Designing a minibinder against phosphopantetheine adenylyltransferase

A site that combines hydrophobic side chains, an open strand edge and charged residues poses a mixed chemical problem: a binder has to cover nonpolar surface while giving partners to the polar groups it takes away from water. Here that site belongs to phosphopantetheine adenylyltransferase from Lentisphaerota. All structures and binding effects are computed, not measured, and come from a structure prediction model's rating of the interface.

Target sequence: MKTVLYPGSFDPFTNGHRDLVARAGLLFDQVIVAVAVNSEKSPMFTLEERKELIEKSCADLPHVKVVAFRGLVVDAIEKYNAQAVLRGLRAFSDFEYELQMALMNRSLRRECETIFMMPTLENSYVASRLVKEVAALKGNYRQYVPEVVAEAIEAKLAERRGGND

Starting binder sequence: MKLTVEEAKKEVKEIFEDHENNGGPLSDFIFIVRKDGTFHVFRRGKYYPTKEELIADAKKVIAEL

Predicted structure:
Amino acid sequence: MKTVLYPGSFDPFTNGHRDLVARAGLLFDQVIVAVAVNSEKSPMFTLEERKELIEKSCADLPHVKVVAFRGLVVDAIEKYNAQAVLRGLRAFSDFEYELQMALMNRSLRRECETIFMMPTLENSYVASRLVKEVAALKGNYRQYVPEVVAEAIEAKLAERRGGND
Amino acid sequence: MKLTVEEAKKEVKEIFEDHENNGGPLSDFIFIVRKDGTFHVFRRGKYYPTKEELIADAKKVIAEL
Repeated sequence: MKTVLYPGSFDPFTNGHRDLVARAGLLFDQVIVAVAVNSEKSPMFTLEERKELIEKSCADLPHVKVVAFRGLVVDAIEKYNAQAVLRGLRAFSDFEYELQMALMNRSLRRECETIFMMPTLENSYVASRLVKEVAALKGNYRQYVPEVVAEAIEAKLAERRGGND
Repeated sequence: MKLTVEEAKKEVKEIFEDHENNGGPLSDFIFIVRKDGTFHVFRRGKYYPTKEELIADAKKVIAEL
């Protein structure tokens, strides 16, 4: 069994994230989406909300498991016996940074391989921060996220609106 | 394909430039950084005529992990 670890905050989980998770199933028997416990100062969704949203968004993908982790990614790699770490690339500058780190022996200290994949045109890799900014400005965030995530964002915004009246 | 550092930089730059200039698809490219720092590129069109052949070869490399 070959397992890849996909770590992140996923606040929220996006279409770009889902595209990578789905396509990683072509290469690995299992994709573990590992949600970082306290990676942000002011998360939009709690850890349990993020896990549930990812599980629902990937319900049709039998190769996906969702877990929470705290601390170092290398510890999660060991815990779940993953052979590699999955990373998405959006731009050449992301790759230059990652390659520079590898040349400085950083990847060797991790003692695992890194798999880079890029988004499709339809599922442009839109950062979760941009999704949150568009939502805050009442823009069309729905196009960037799975439907269940879009509904959860709408519910969060409705809670805020009720408090402002 | 197993590449040197400079070959990998050139290859990845070409992929992103083709995307930006011509709308070339990014989704059929897979890159592996081995723990020894060498770089494997799986690129449809240049190295593989089909996505199926690309995936099959990438799976062989992953099976060695």

In the 65-residue starting binder, strand 1 pairs with the backbone of target T114 and F116. Helix 1 lies against target F92, F95 and L99, and helix 2 against target L26, L27 and F28. Each design adds a mutation to the incumbent, the best design so far, and is compared with it.

What does K35→R do in the binder loop after strand 1?

Prediction: The design ties with the incumbent in silico and is not kept. Lysine contacts target E111 and E113, with a backbone hydrogen bond to the latter. Arginine instead forms a salt bridge with E113 and hydrogen bonds to the backbone of E111, apparently an even trade.

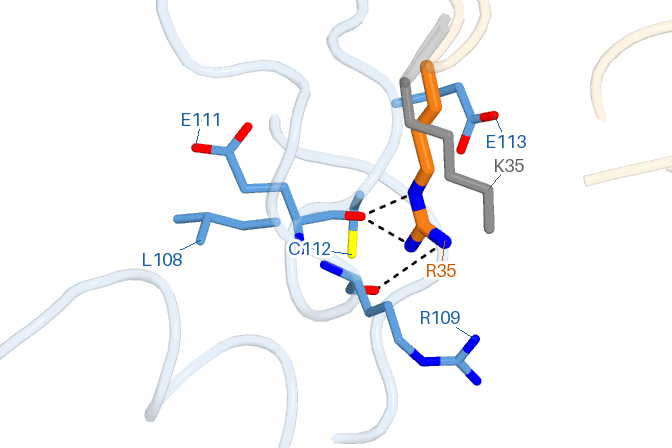
Binder K35→R near target E111, C112 and E113, with the old side chain gray, the new one orange and target residues blue. Dashes in these pictures mark polar contacts in a single prediction; a bond that most other predictions lack is treated as absent in the text.

How does H19→F, in the binder's first helix, fare?

Prediction: Binding is expected to stay about the same, so histidine remains. It touches target L121, whereas phenylalanine meets target Y125. The more hydrophobic ring seems to exchange one partner for another of similar worth.

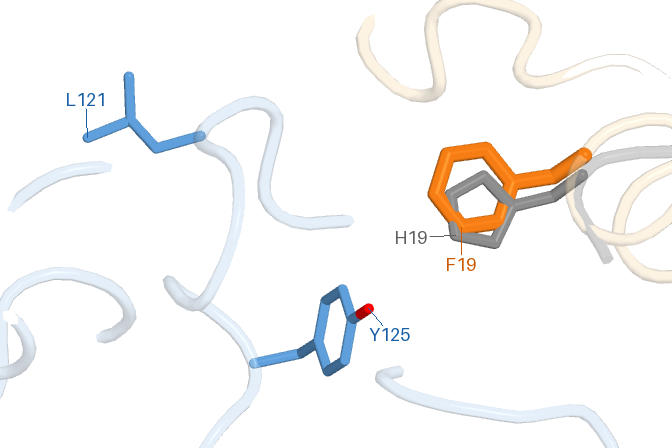
Binder H19→F with target L121 and Y125.

What follows from K13→A in the same helix?

Prediction: The design is level by the score, and the incumbent stands. Alanine touches target F92 just as lysine does, although binder H19 loses target L121. The long chain and its charge appear to contribute little here.

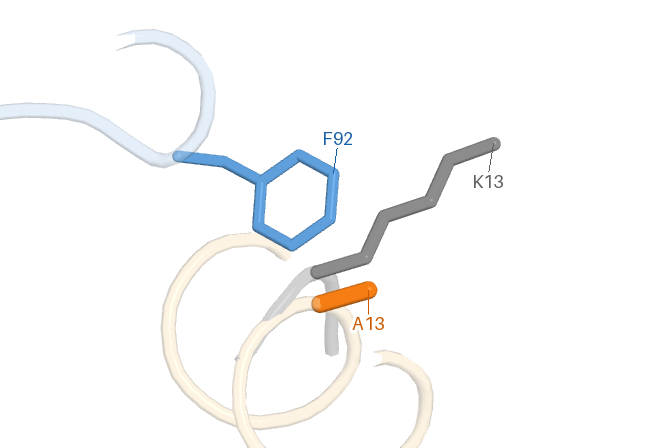
Binder K13→A beside target F92.

What is the effect of G37→N in the binder's second strand?

Prediction: It performs like the incumbent in silico and is set aside. Glycine has no consistent target partner, while asparagine reaches target L103. There is evidently room for a side chain, though this one earns nothing.

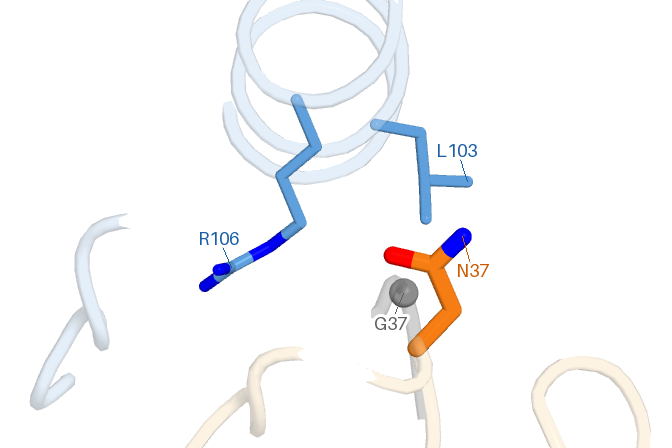
Binder G37→N with target L103 and R106.

How does S27→W, in the loop before the binder's first strand, compare?

Prediction: Modelled binding is essentially unchanged, and serine stays. Both residues rest against target T120, so the large indole finds no new partner. Elsewhere, binder K35 picks up target C112 without evident benefit.

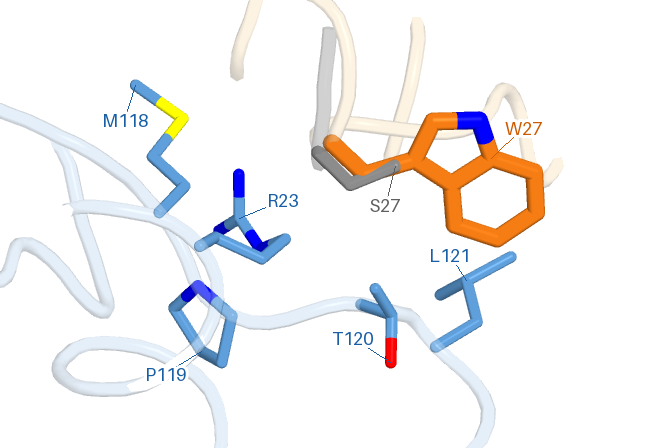
Binder S27→W among target R23, M118, P119, T120 and L121.

What happens with K35→I in the loop after the binder's first strand?

Prediction: The score does not separate it from the incumbent, which remains. Isoleucine keeps the contact and backbone hydrogen bond with target E113, gives up target E111, and adds a backbone hydrogen bond to target R106. A positive charge therefore seems dispensable at this position.

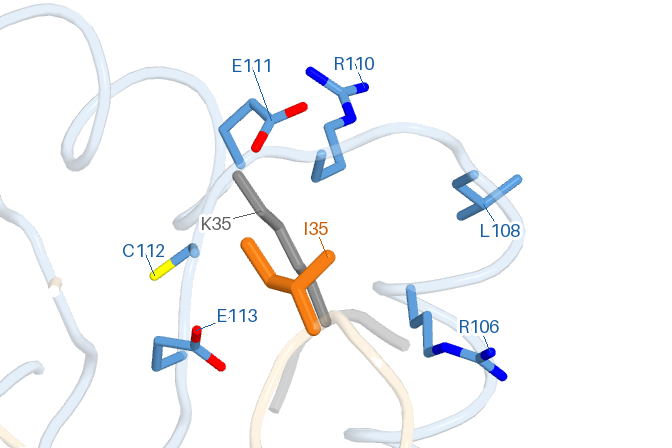
Binder K35→I near target R106, E111, C112 and E113.

What does F31→I do within the binder's first strand?

Prediction: The design is predicted to bind better and becomes the incumbent. Both residues pair with the backbone of target F116 and lie against it, but isoleucine touches target F95 where phenylalanine touches target M118. Farther along, binder K35 gains target C112, and binder D36 makes a backbone hydrogen bond to target R106. Beta-branched residues favor strands, so isoleucine may help this segment settle while keeping it hydrophobic.

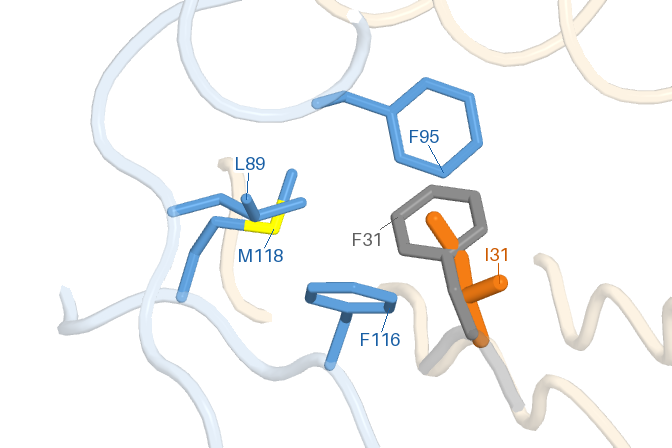
Binder F31→I with target L89, F95, F116 and M118.

With I31 in place, how does the binder loop mutation K35→P fare?

Prediction: It underperforms in silico and is dropped. Proline still touches target E111 and E113 and gains a backbone hydrogen bond to target R106, but loses target C112 and the hydrogen bond to E113. Binder I30 and K59 also part from target L27. Lysine, arginine and isoleucine all keep some polar link to E113, which proline, lacking an amide hydrogen, may be unable to supply.

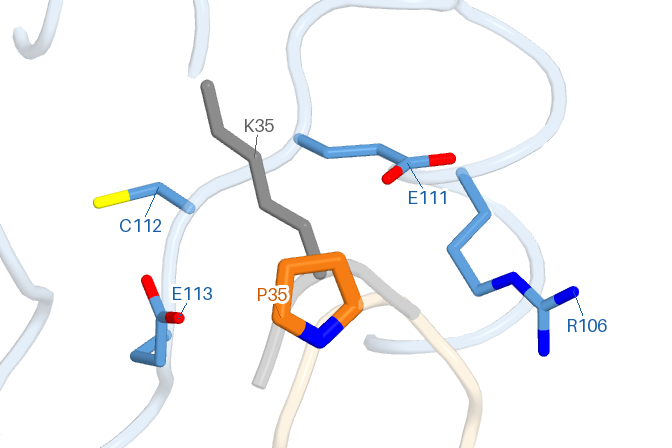
Binder K35→P near target R106, E111, C112 and E113.

What comes of G37→P in the binder's second strand?

Prediction: This design is inferior by the score, so glycine stays. Either residue only grazes target R106, but the neighboring loop suffers: binder K35 loses its packing against target C112 and E113, and binder D36 its hydrogen bond to R106. Since asparagine is tolerated here, proline's restricted backbone is a likelier cause than the mere presence of a side chain.

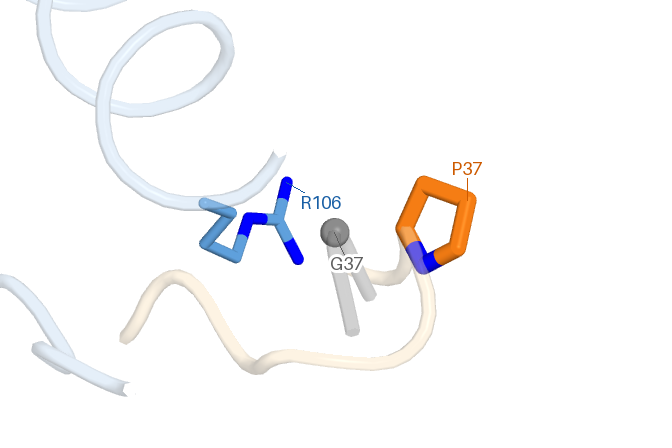
Binder G37→P beside target R106.

How does K59→R, in the binder's second helix, compare?

Prediction: It is expected to bind about as well, and the incumbent is retained. Arginine preserves lysine's contact with target L27 and adds a hydrogen bond to the backbone of target L26. That bond may only repay the cost of displacing water.

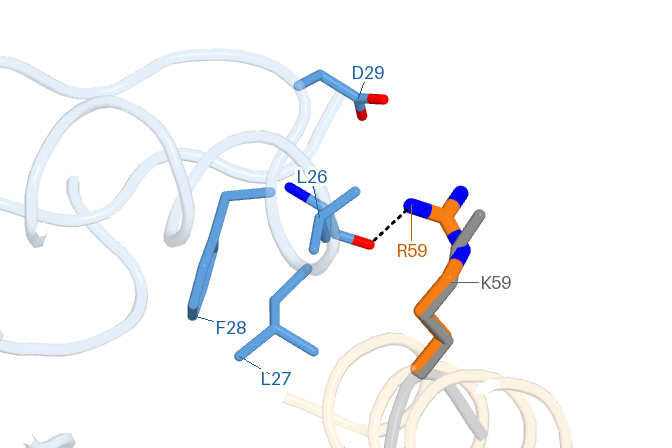
Binder K59→R with target L26, L27, F28 and D29.

What is the effect of V33→M in the binder's first strand?

Prediction: The design outperforms the incumbent in silico by a wide margin and replaces it, carrying I31 and M33 forward. Valine pairs with the backbone of target T114 and touches target F116. Methionine keeps both interactions and also nestles against T114 and target A102. Its longer, flexible, nonpolar chain probably fills the space between the target's strand and helix more completely.

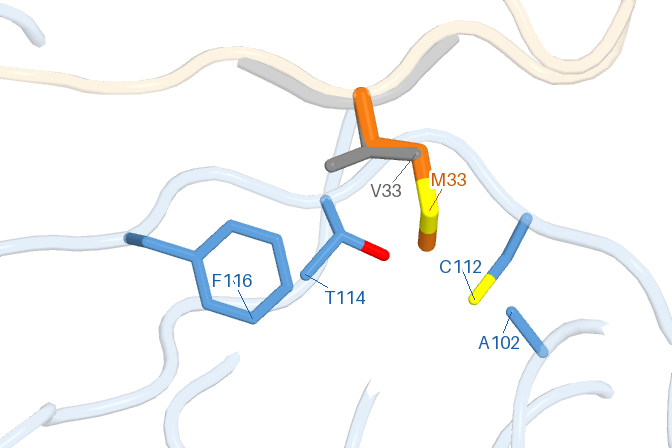
Binder V33→M among target A102, C112, T114 and F116.

What follows from V5→A, early in the binder's first helix?

Prediction: The two designs are comparable by the score, and valine remains. Valine sits against target L99, which alanine scarcely reaches. Meanwhile binder K9 gains a salt bridge with target E96. Either this compensates, or the valine contact matters little.

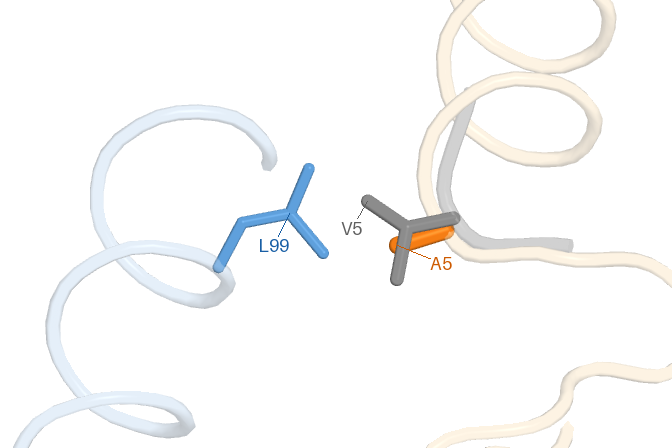
Binder V5→A beside target L99.

What does K59→Y do in the binder's second helix?

Prediction: It is predicted to bind far worse and is discarded. Tyrosine touches target L27 as lysine does, so the local contacts do not explain the drop. The losses are distant: binder M33 leaves target F116, binder K35 leaves target C112, and binder F39 leaves target F95. A rigid ring may shift the whole binder where flexible lysine and arginine can adapt.

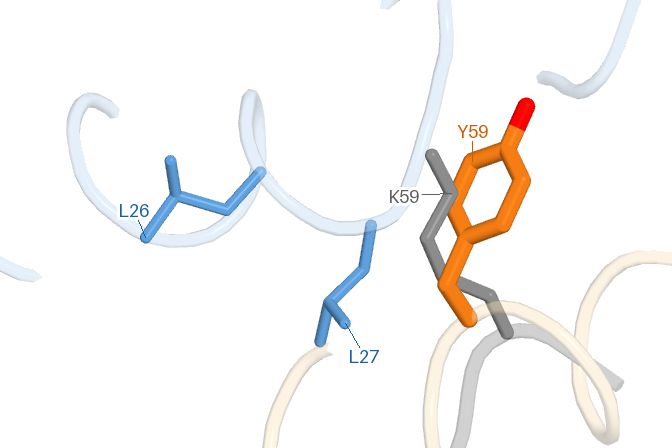
Binder K59→Y with target L26 and L27.

How does L65→F, at the binder's C-terminus, fare?

Prediction: It matches the incumbent in silico, and leucine is kept. Leucine meets target Q83 and E113, while phenylalanine also spreads over target F28, A84 and I115. The broader footprint brings no advantage, perhaps because a mobile chain end is costly to hold still.

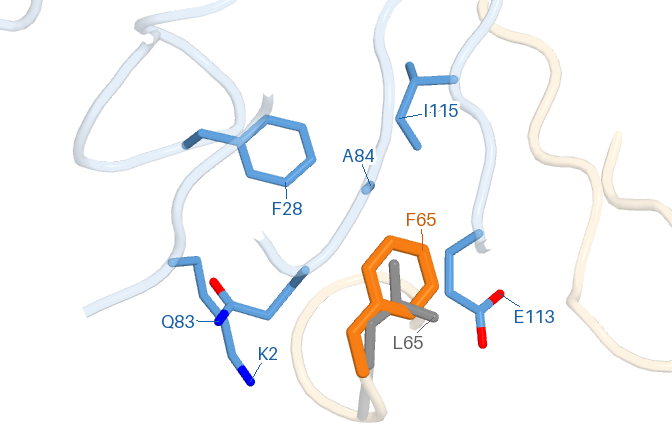
Binder L65→F among target K2, F28, Q83, A84, E113 and I115.

What happens with F29→N, just before the binder's first strand?

Prediction: The design is superior by the score and becomes the incumbent. Phenylalanine rests on target M118, whereas asparagine only brushes target F116, M117 and M118. Binder L26 gains target P119, and binder R34 loses its salt bridge with target E113. These contacts do not readily explain the gain. Asparagine is common in turns and may let the loop adopt a more suitable shape.

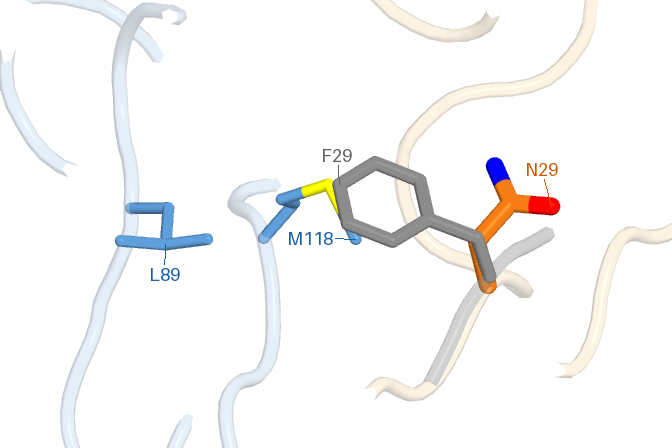
Binder F29→N with target L89 and M118.

With N29 in place, what does S27→T do in the same binder loop?

Prediction: Computed binding hardly moves, and the incumbent stands. Threonine, like serine, touches target T120 and makes a backbone hydrogen bond to target R23. Its extra methyl group finds no new partner, and binder L26 slips away from target P119.

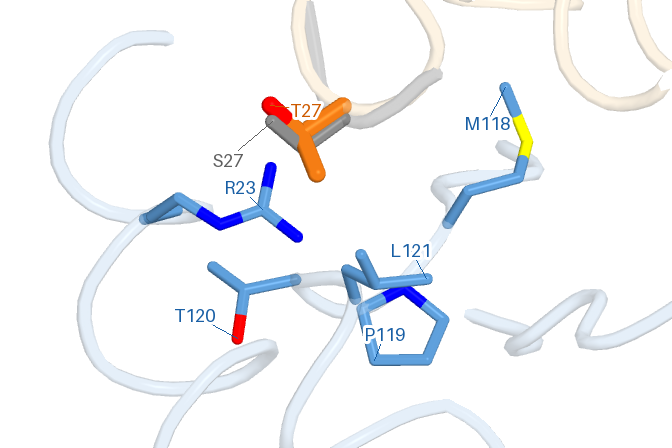
Binder S27→T among target R23, M118, P119, T120 and L121.

The best design overall carries F29→N + F31→I + V33→M. It is predicted to bind far better than the starting binder, and its interface is modelled with confidence.

Final binder sequence: MKLTVEEAKKEVKEIFEDHENNGGPLSDNIIIMRKDGTFHVFRRGKYYPTKEELIADAKKVIAEL

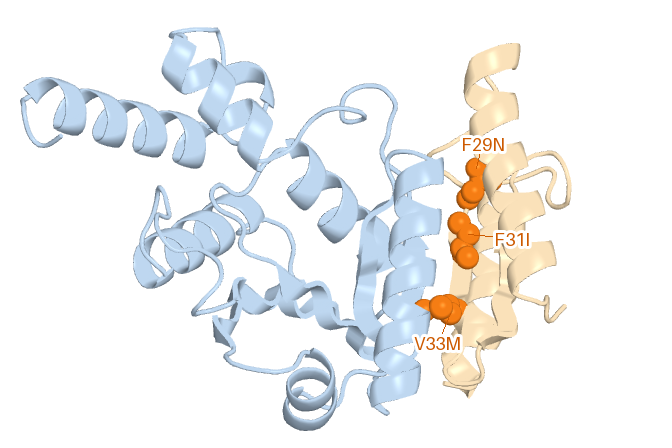
The whole final complex, with the target pale blue, the binder pale orange and the side chains that differ from the start as orange spheres.

For this target, the predictions favor a binder strand that pairs with the backbone of target T114 and F116 and carries nonpolar side chains of the proper shape. Binder position 31 does better with branched isoleucine than with phenylalanine. Position 33 gives the largest gain, with a long, flexible methionine reaching target A102, T114 and F116. Just before the strand, position 29 prefers small, polar asparagine to phenylalanine.

Hydrophobic contacts flank this strand in the model. Binder V12, F16 and F39 together cover target F92, F95 and L99, binder L26 meets target M118 and P119, and binder I30, I55 and I62 gather around target L27. These binder positions are not varied here, so their best side chains remain open. Binder position 35 accepts lysine, arginine or isoleucine, each with a polar link to target E113, and position 59 suits flexible lysine or arginine.

The predictions disfavor proline at binder positions 35 and 37 and, most strongly, tyrosine at 59. They are indifferent to the mutations tried at 5, 13, 19, 27 and 65, even where contacts are added. What they appear to reward is a close fit along the paired strand, with adjoining loops free to settle against the target.